Residue replacements in a nanobody against UPF0102 protein A3D72_02225

The starting design is a 113-residue nanobody that lies across a strand of its target, the UPF0102 protein A3D72_02225 from Candidatus Uhrbacteria. All structures and binding effects here are computed, not measured, and they may be mistaken.

Target sequence: MSTRELGNLGERIAEAYLARKGYLILARQWKSPLGEIDLVAEKDQQIVIIEVKTRWSDAFGHPEEAVNADKRKRLARLSELYLRSAGFIDRPCRIDVLGIRMDDVKRIARVRHYQDILANQPFS

Starting nanobody: DVQLQASGGGSVQAGGSLRLSCVASQNILDIPAMGWYRQVPGSQRERVALIDAVNTRYAGSVEGRFTISRDNAKNSIYLQMNNLKPEDSAVYYCRAFNSGVYWGQGTQVTVSS

Predicted complex (target, then binder):
């Protein structure tokens, strides 16, 4: 299975997972001049931008650790662009990461959902 | 590009029913979400209902009275509107989501008291 095929399978698994949790899927592989968003969903009147990270089950580390400061900034800009282009400019928005671990021997996938990875709320 | 053809509008007395239809130019299995919006003259379009492959969402003002559905074989979505009220009078628009914003032409719904 190619890296691209694994990533596409992971995105389908993420989409199914989110749908079962009551997320309404608004976009898949949303493209813009600034880059691509893997999935966009809506839950509880909030727009959720989803980055999907897929790996084999023997890999080490947490998926959100692979989303560095530059990637976080780009995701924030992509989310703003999506909101404007889709007519959701006044909607609350968050960015989530779904880590998909694949086990081809057991033919299973495990999902870890990391919500609101840009939540940095200074006290006032 | 996705082309959308909406139909089924008309005039009805309060308490009546109408069913709106929207036919898409491409396979709707390739469209993540579709929905219905409505507009009263002088106002912005407001969301009425959304549907994807699994989930639906409704505006609070129509929940329990309106039902959105899909027919994949007919490449269509529908809006069943029951117990219509004069405040439901508007032009109804079909929308498809994806990399661009695609609207159908509007269909007028008029509910007389």
């Amino acid at each position: 299975m190619s890296t691209r095929e694994l990533g596409n399978l992971g995105e389908r698994i993420a989409e199914a997972y989110l749908a079962r949790k009551g997320y309404l899927i608004l976009a898949r592989q949303w493209k813009s001049p600034l880059g691509e968003i893997d999935l966009v969903a809506e839950k509880d009147q909030q727009i959720v931008i989803i980055e999907v990270k897929t790996r084999w089950s023997d890999a080490f580390g947490h998926p959100e650790e692979a989303v560095n400061a530059d990637k976080r900034k780009r995701l924030a800009r992509l989310s703003e662009l999506y909101l404007r282009s889709a007519g959701f400019i006044d909607r609350p928005c968050r960015i989530d990461v779904l880590g998909i671990r694949m086990d081809d021997v057991k033919r299973i996938a495990r999902v870890r959902h990391y919500q609101d990875i840009l939540a940095n709320q200074p006290f006032s | 590009d996705v082309q959308l053809q909406a139909s089924g509008g008309g005039s009805v007395q309060a308490g009546g029913s109408l069913r709106l239809s929207c036919v898409a130019s491409q396979n709707i299995l390739d469209i993540p979400a579709m929905g219905w919006y409505r507009q009263v003259p002088g106002s912005q379009r407001e969301r009425v209902a959304l549907i994807d492959a699994v989930n639906t969402r409704y505006a609070g003002s129509v929940e329990g009275r309106f039902t959105i559905s899909r027919d994949n074989a007919k490449n269509s979505i529908y809006l069943q509107m029951n117990n219509l009220k004069p405040e439901d009078s508007a032009v109804y628009y079909c929308r498809a989501f994806n990399s661009g914003v695609y609207w159908g032409q509007g269909t007028q719904v008029t509910v007389s008291s």

Residues are numbered sequentially along each chain, without an antibody numbering scheme. The nanobody's three binding loops, CDR1 to CDR3, gather around the target's Leu24 and Leu26. CDR1 rests on the stretch from Leu26 to Arg28. CDR2 covers Leu24 and forms hydrogen bonds to the nearby target backbone, while CDR3 meets Leu26, Ala86 and Phe88. From the framework, the nanobody's Arg47 forms a salt bridge with the target's Glu42, though it also lies near the like-charged target Arg91.

Each variant carries one replacement in the nanobody and is compared with the parent sequence, the best design up to that point.

1. Problem: What does P32D, in CDR1, do to the design? Solution: It is predicted to impair binding severely. Pro32 lies against the target's Leu26, Ala27 and Arg28, whereas the aspartate variant has no reliable pose. Proline offers a compact nonpolar ring and restrains the loop's backbone. Aspartate gives up both, and the nearby positive charge of Arg28 apparently does not compensate.

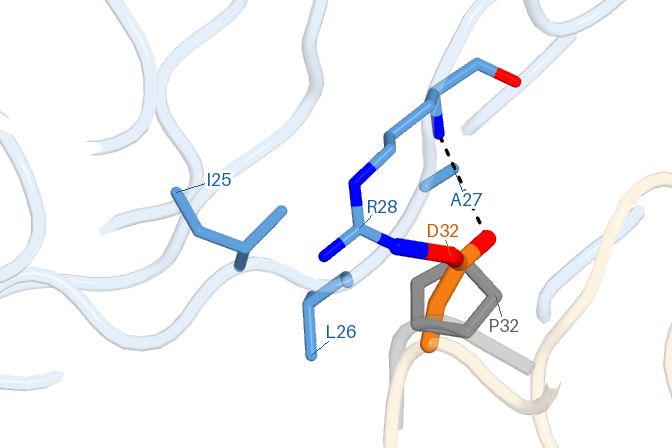
P32D beside target residues Ile25 to Arg28, with the old side chain in gray, the new one in orange and the target's residues in blue. Throughout, dashed lines are the polar contacts of just the one model drawn; some don't hold up in repeat predictions, and the text doesn't count them.

2. Problem: How does R95K, at the base of CDR3, compare with the parent sequence? Solution: A large loss of binding is predicted. Arg95 hydrogen-bonds to the backbone of the target's helical Ala86, and with lysine the complex cannot be modelled with confidence. Both residues are positive, so the reach and multiple hydrogen-bond donors of arginine probably matter more than charge alone.

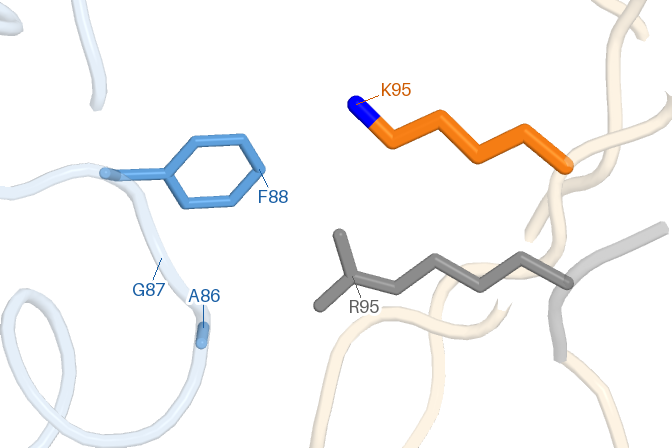
R95K with the target's Ala86, Gly87 and Phe88.

3. Problem: What follows from I51L, in CDR2? Solution: This replacement is predicted to improve binding, and it enters the parent sequence. Isoleucine and leucine both only graze the target's Leu24, so the contacts do not explain the gain. Moving the side chain's branch away from the backbone might let the loop settle differently.

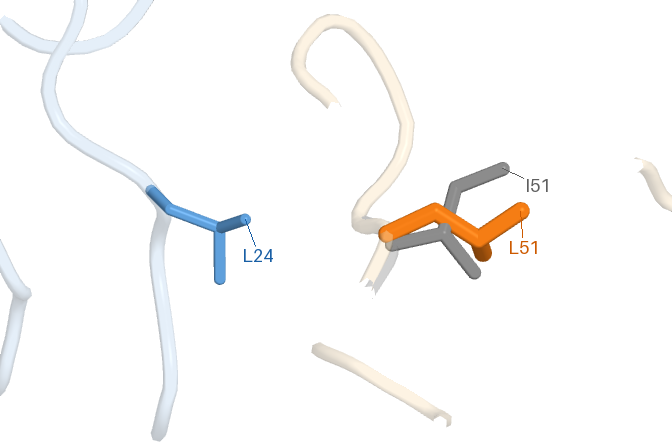
I51L with the target's Leu24.

4. Problem: What is the effect of N55H, also in CDR2? Solution: Predicted binding is greatly impaired. Asn55 hydrogen-bonds to the backbone of the target's Ala19 and Tyr23 and rests against Gly22, where a helix gives way to a loop. The histidine variant finds no dependable placement. Its ring can form hydrogen bonds too, but is probably too bulky or wrongly angled to stand in for the small amide.

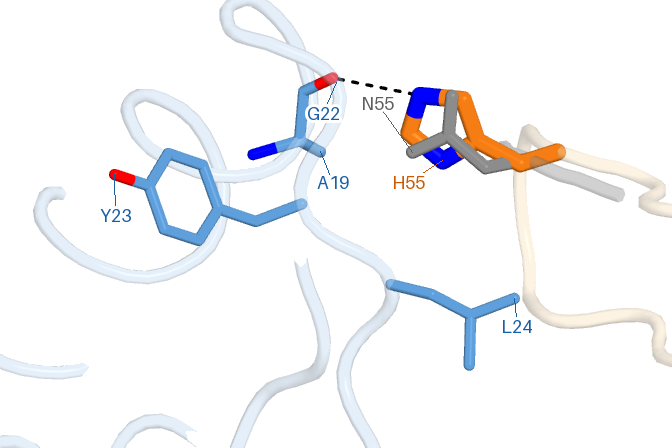
N55H with the target's Ala19, Gly22, Tyr23 and Leu24.

5. Problem: How does the nanobody fare with P32N? Solution: The variant is predicted to bind far more weakly. In the current parent sequence, Pro32 touches the target's Ile25 as well as Leu26 to Arg28, but asparagine leaves the pose uncertain. Since asparagine resembles aspartate without its charge, the negative charge alone is unlikely to explain the P32D result. Loss of the proline ring fits both.

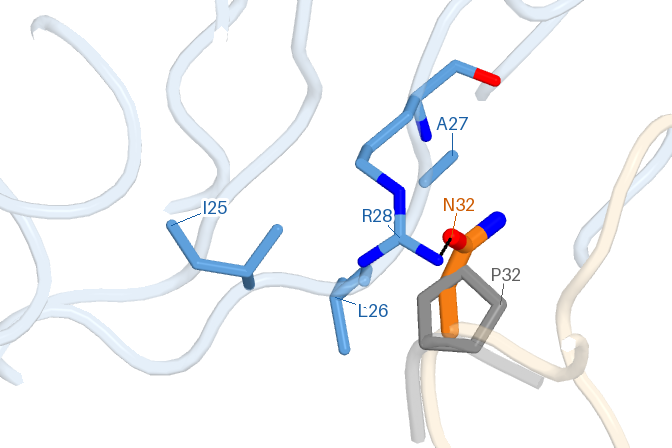
P32N with the target's Ile25, Leu26, Ala27 and Arg28.

6. Problem: What happens with S99Q, in CDR3? Solution: Binding is predicted to improve, and Gln99 is carried forward alongside Leu51. Ser99 uses its own backbone to hydrogen-bond with the target's Trp30. Glutamine keeps that bond, lies against Trp30 and Lys31, and adds a hydrogen bond to the backbone of Lys31. Its greater length and amide tip seem to extend the interface to a spot that serine cannot reach.

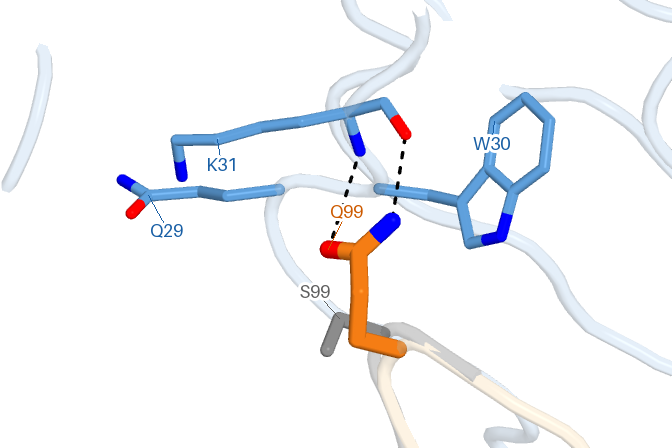
S99Q with the target's Gln29, Trp30 and Lys31.

7. Problem: What does A33F, in CDR1, mean for binding? Solution: It is predicted to impair binding sharply. The methyl group of Ala33 sits against the target's Leu26, and the phenylalanine variant yields no trustworthy complex. An aromatic ring often pairs well with leucine, but here there is probably no room for one.

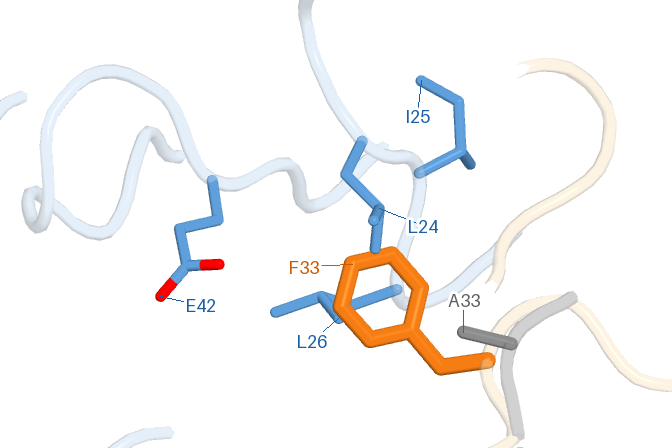
A33F, laid onto the parent's pose, with the target's Leu24, Ile25, Leu26 and Glu42.

8. Problem: Where does P32Y leave the design? Solution: Its predicted binding falls far below that of the parent sequence. The fit of Pro32 along the target's Ile25 to Arg28 gives way to an unresolved pose. Tyrosine has plenty of surface to offer, but its ring projects outward on a side chain and cannot restrain the backbone as proline does.

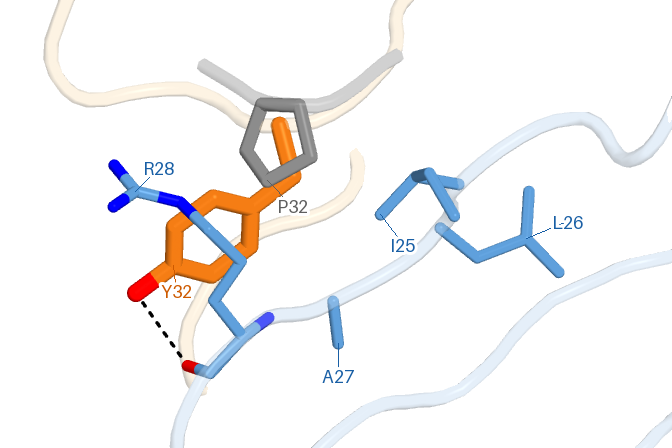
P32Y with the target's Ile25, Leu26, Ala27 and Arg28.

9. Problem: What comes of A33E? Solution: This replacement is predicted to impair binding heavily. Where Ala33 meets the target's Leu26, glutamate would bring a longer, charged side chain to a nonpolar surface, and no convincing pose emerges. Burying a charge may add to the cost, but extra size is what this variant shares with A33F.

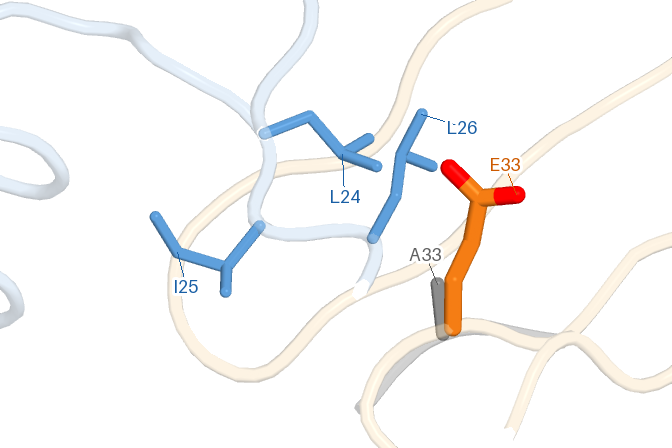
A33E, laid onto the parent's pose, with the target's Leu24, Ile25 and Leu26.

10. Problem: How does P32F affect the complex? Solution: A steep drop in binding is predicted. Phenylalanine is nonpolar, like the proline that lines the target's Ile25 to Arg28, yet the variant cannot be placed reliably. Acidic, neutral polar and aromatic replacements all fare badly here, which points to proline's particular shape and stiffness.

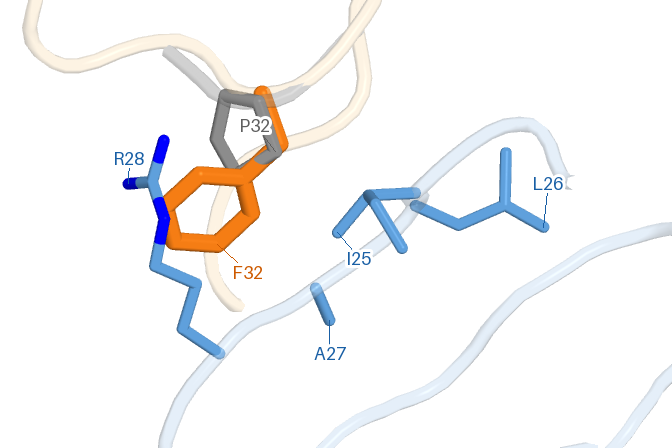
P32F with the target's Ile25, Leu26, Ala27 and Arg28.

11. Problem: What difference does Q99E make in CDR3? Solution: It is predicted to impair binding, so Gln99 stays. Glutamine touches and hydrogen-bonds with the target's Trp30 and Lys31, while glutamate keeps no consistent contact, even with the positive lysine. The two are almost the same shape, but a carboxylate cannot donate a hydrogen bond and is costly to draw out of water, which may explain the difference.

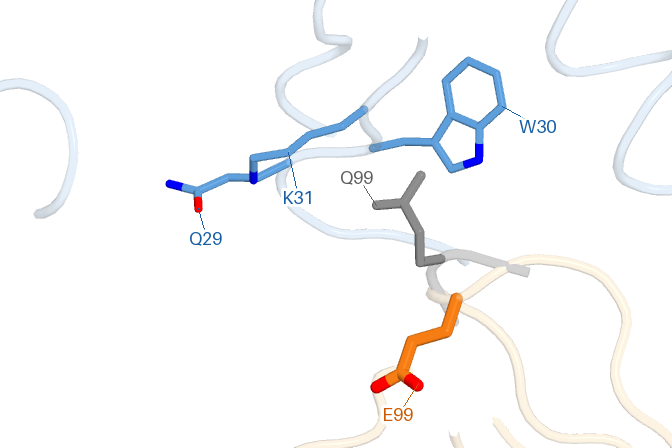
Q99E with the target's Gln29, Trp30 and Lys31.

12. Problem: How does the design respond to N98K, in CDR3? Solution: Predicted binding improves, and Lys98 joins Leu51 and Gln99 in the parent sequence. Both asparagine and lysine make only glancing contact with the target's Leu26, Ala27 and Trp30. No new interaction accounts for the gain, though an indirect effect on the loop's shape is possible.

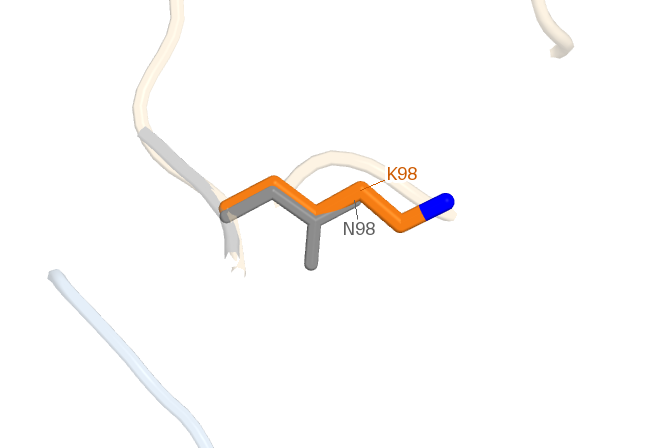
N98K, with no target residue near enough to be drawn.

13. Problem: What is the result of F97Y, in CDR3? Solution: The replacement is predicted to impair binding drastically. Phe97 nestles against the target's Leu26 and Phe88, but with tyrosine the binding position becomes uncertain. The only addition is a hydroxyl group, which may be crowded or left without a hydrogen-bond partner in this nonpolar spot.

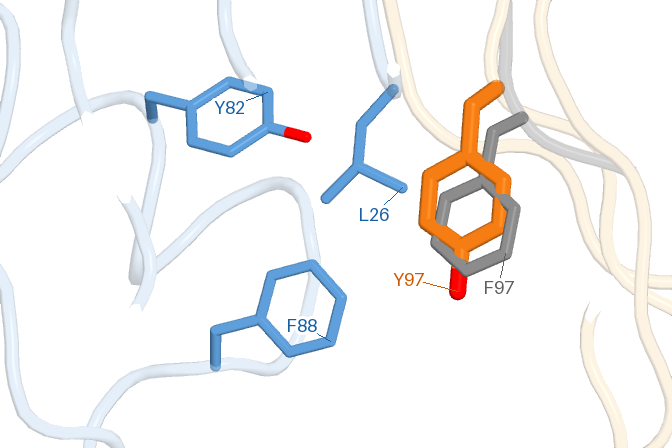
F97Y with the target's Leu26, Tyr82 and Phe88.

14. Problem: How does F97L measure up against the parent sequence? Solution: Much weaker binding is predicted. Leucine keeps the nonpolar character of the ring that touches the target's Leu26 and Phe88, yet gives no credible pose. Being smaller and branched, it probably cannot cover both partners as a flat aromatic ring does.

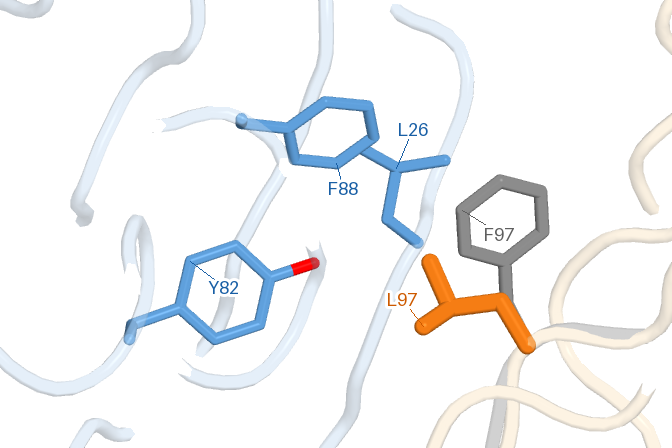
F97L, laid onto the parent's pose, with the target's Leu26, Tyr82 and Phe88.

15. Problem: What does F97S do? Solution: It is predicted to impair binding by a wide margin. Small, polar serine removes the ring that spans the target's Leu26 and Phe88, and the modelled complex is unreliable. Together with the tyrosine and leucine variants, this suggests a site that selects for both shape and nonpolar character.

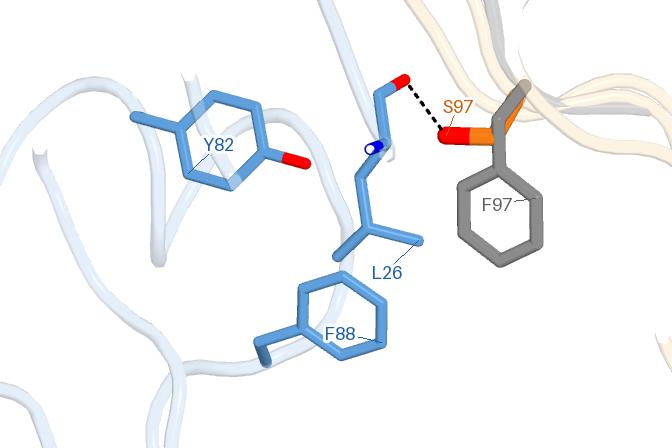
F97S with the target's Leu26, Tyr82 and Phe88.

16. Problem: What changes with L50V, in CDR2? Solution: Binding is predicted to be impaired, and Leu50 is kept. Valine still touches the target's Leu24, as leucine does, but other contacts disappear: the nanobody's Ala33 leaves target Leu26, and its Arg57 no longer lies against target Leu24. The nanobody's Arg47 also moves away from target Arg91, although easing that repulsion is evidently not enough. The shorter side chain seems to shift how the whole nanobody sits.

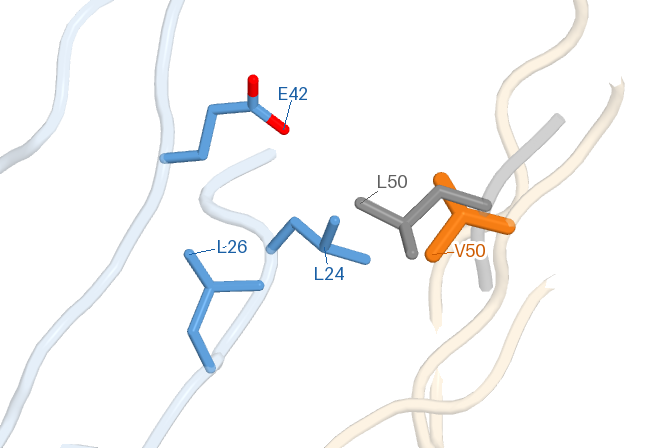
L50V with the target's Leu24, Leu26 and Glu42.

The best design overall combines I51L, S99Q and N98K. It is predicted to bind far better than the starting design, and its modelled interface is moderately confident.

Final nanobody: DVQLQASGGGSVQAGGSLRLSCVASQNILDIPAMGWYRQVPGSQRERVALLDAVNTRYAGSVEGRFTISRDNAKNSIYLQMNNLKPEDSAVYYCRAFKQGVYWGQGTQVTVSS

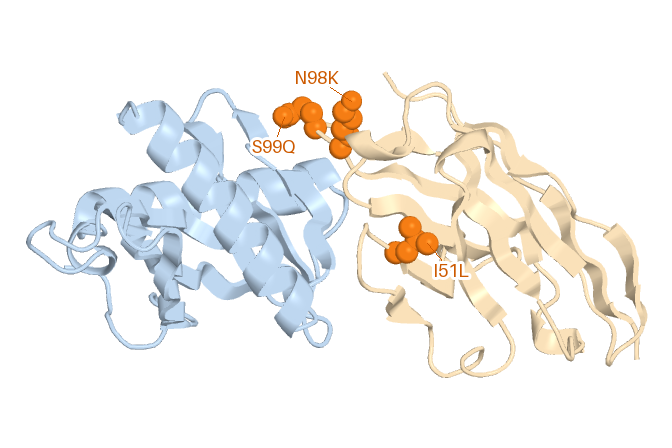
The whole final complex, with the target in pale blue, the nanobody in pale orange and the side chains that differ from the start as orange spheres.

Against this target, the predictions favor a close nonpolar fit around its Leu24 and Leu26. On the nanobody, that means a rigid proline at 32, a small alanine at 33, the full length of leucine at 50 and an unsubstituted phenylalanine ring at 97, which also reaches the target's Phe88.

Around that core, they favor side chains that hydrogen-bond to the target's backbone: the nanobody's Asn55 to Ala19 and Tyr23, its Arg95 to Ala86, and its Gln99 to Lys31. The nanobody's Arg47, Asp52, Val54, Arg57 and Val101 also make contacts, but their importance is untested. Leu51 and Lys98 are preferred at positions that scarcely meet the target, for reasons the contacts leave open.

The changes to avoid, according to the predictions, are loss of the proline at 32, added bulk at 33, a shorter side chain at 50 and a negative charge at 99. Even close chemical relatives carry a large predicted cost in the central contacts, as with histidine at 55, lysine at 95 and tyrosine or leucine at 97.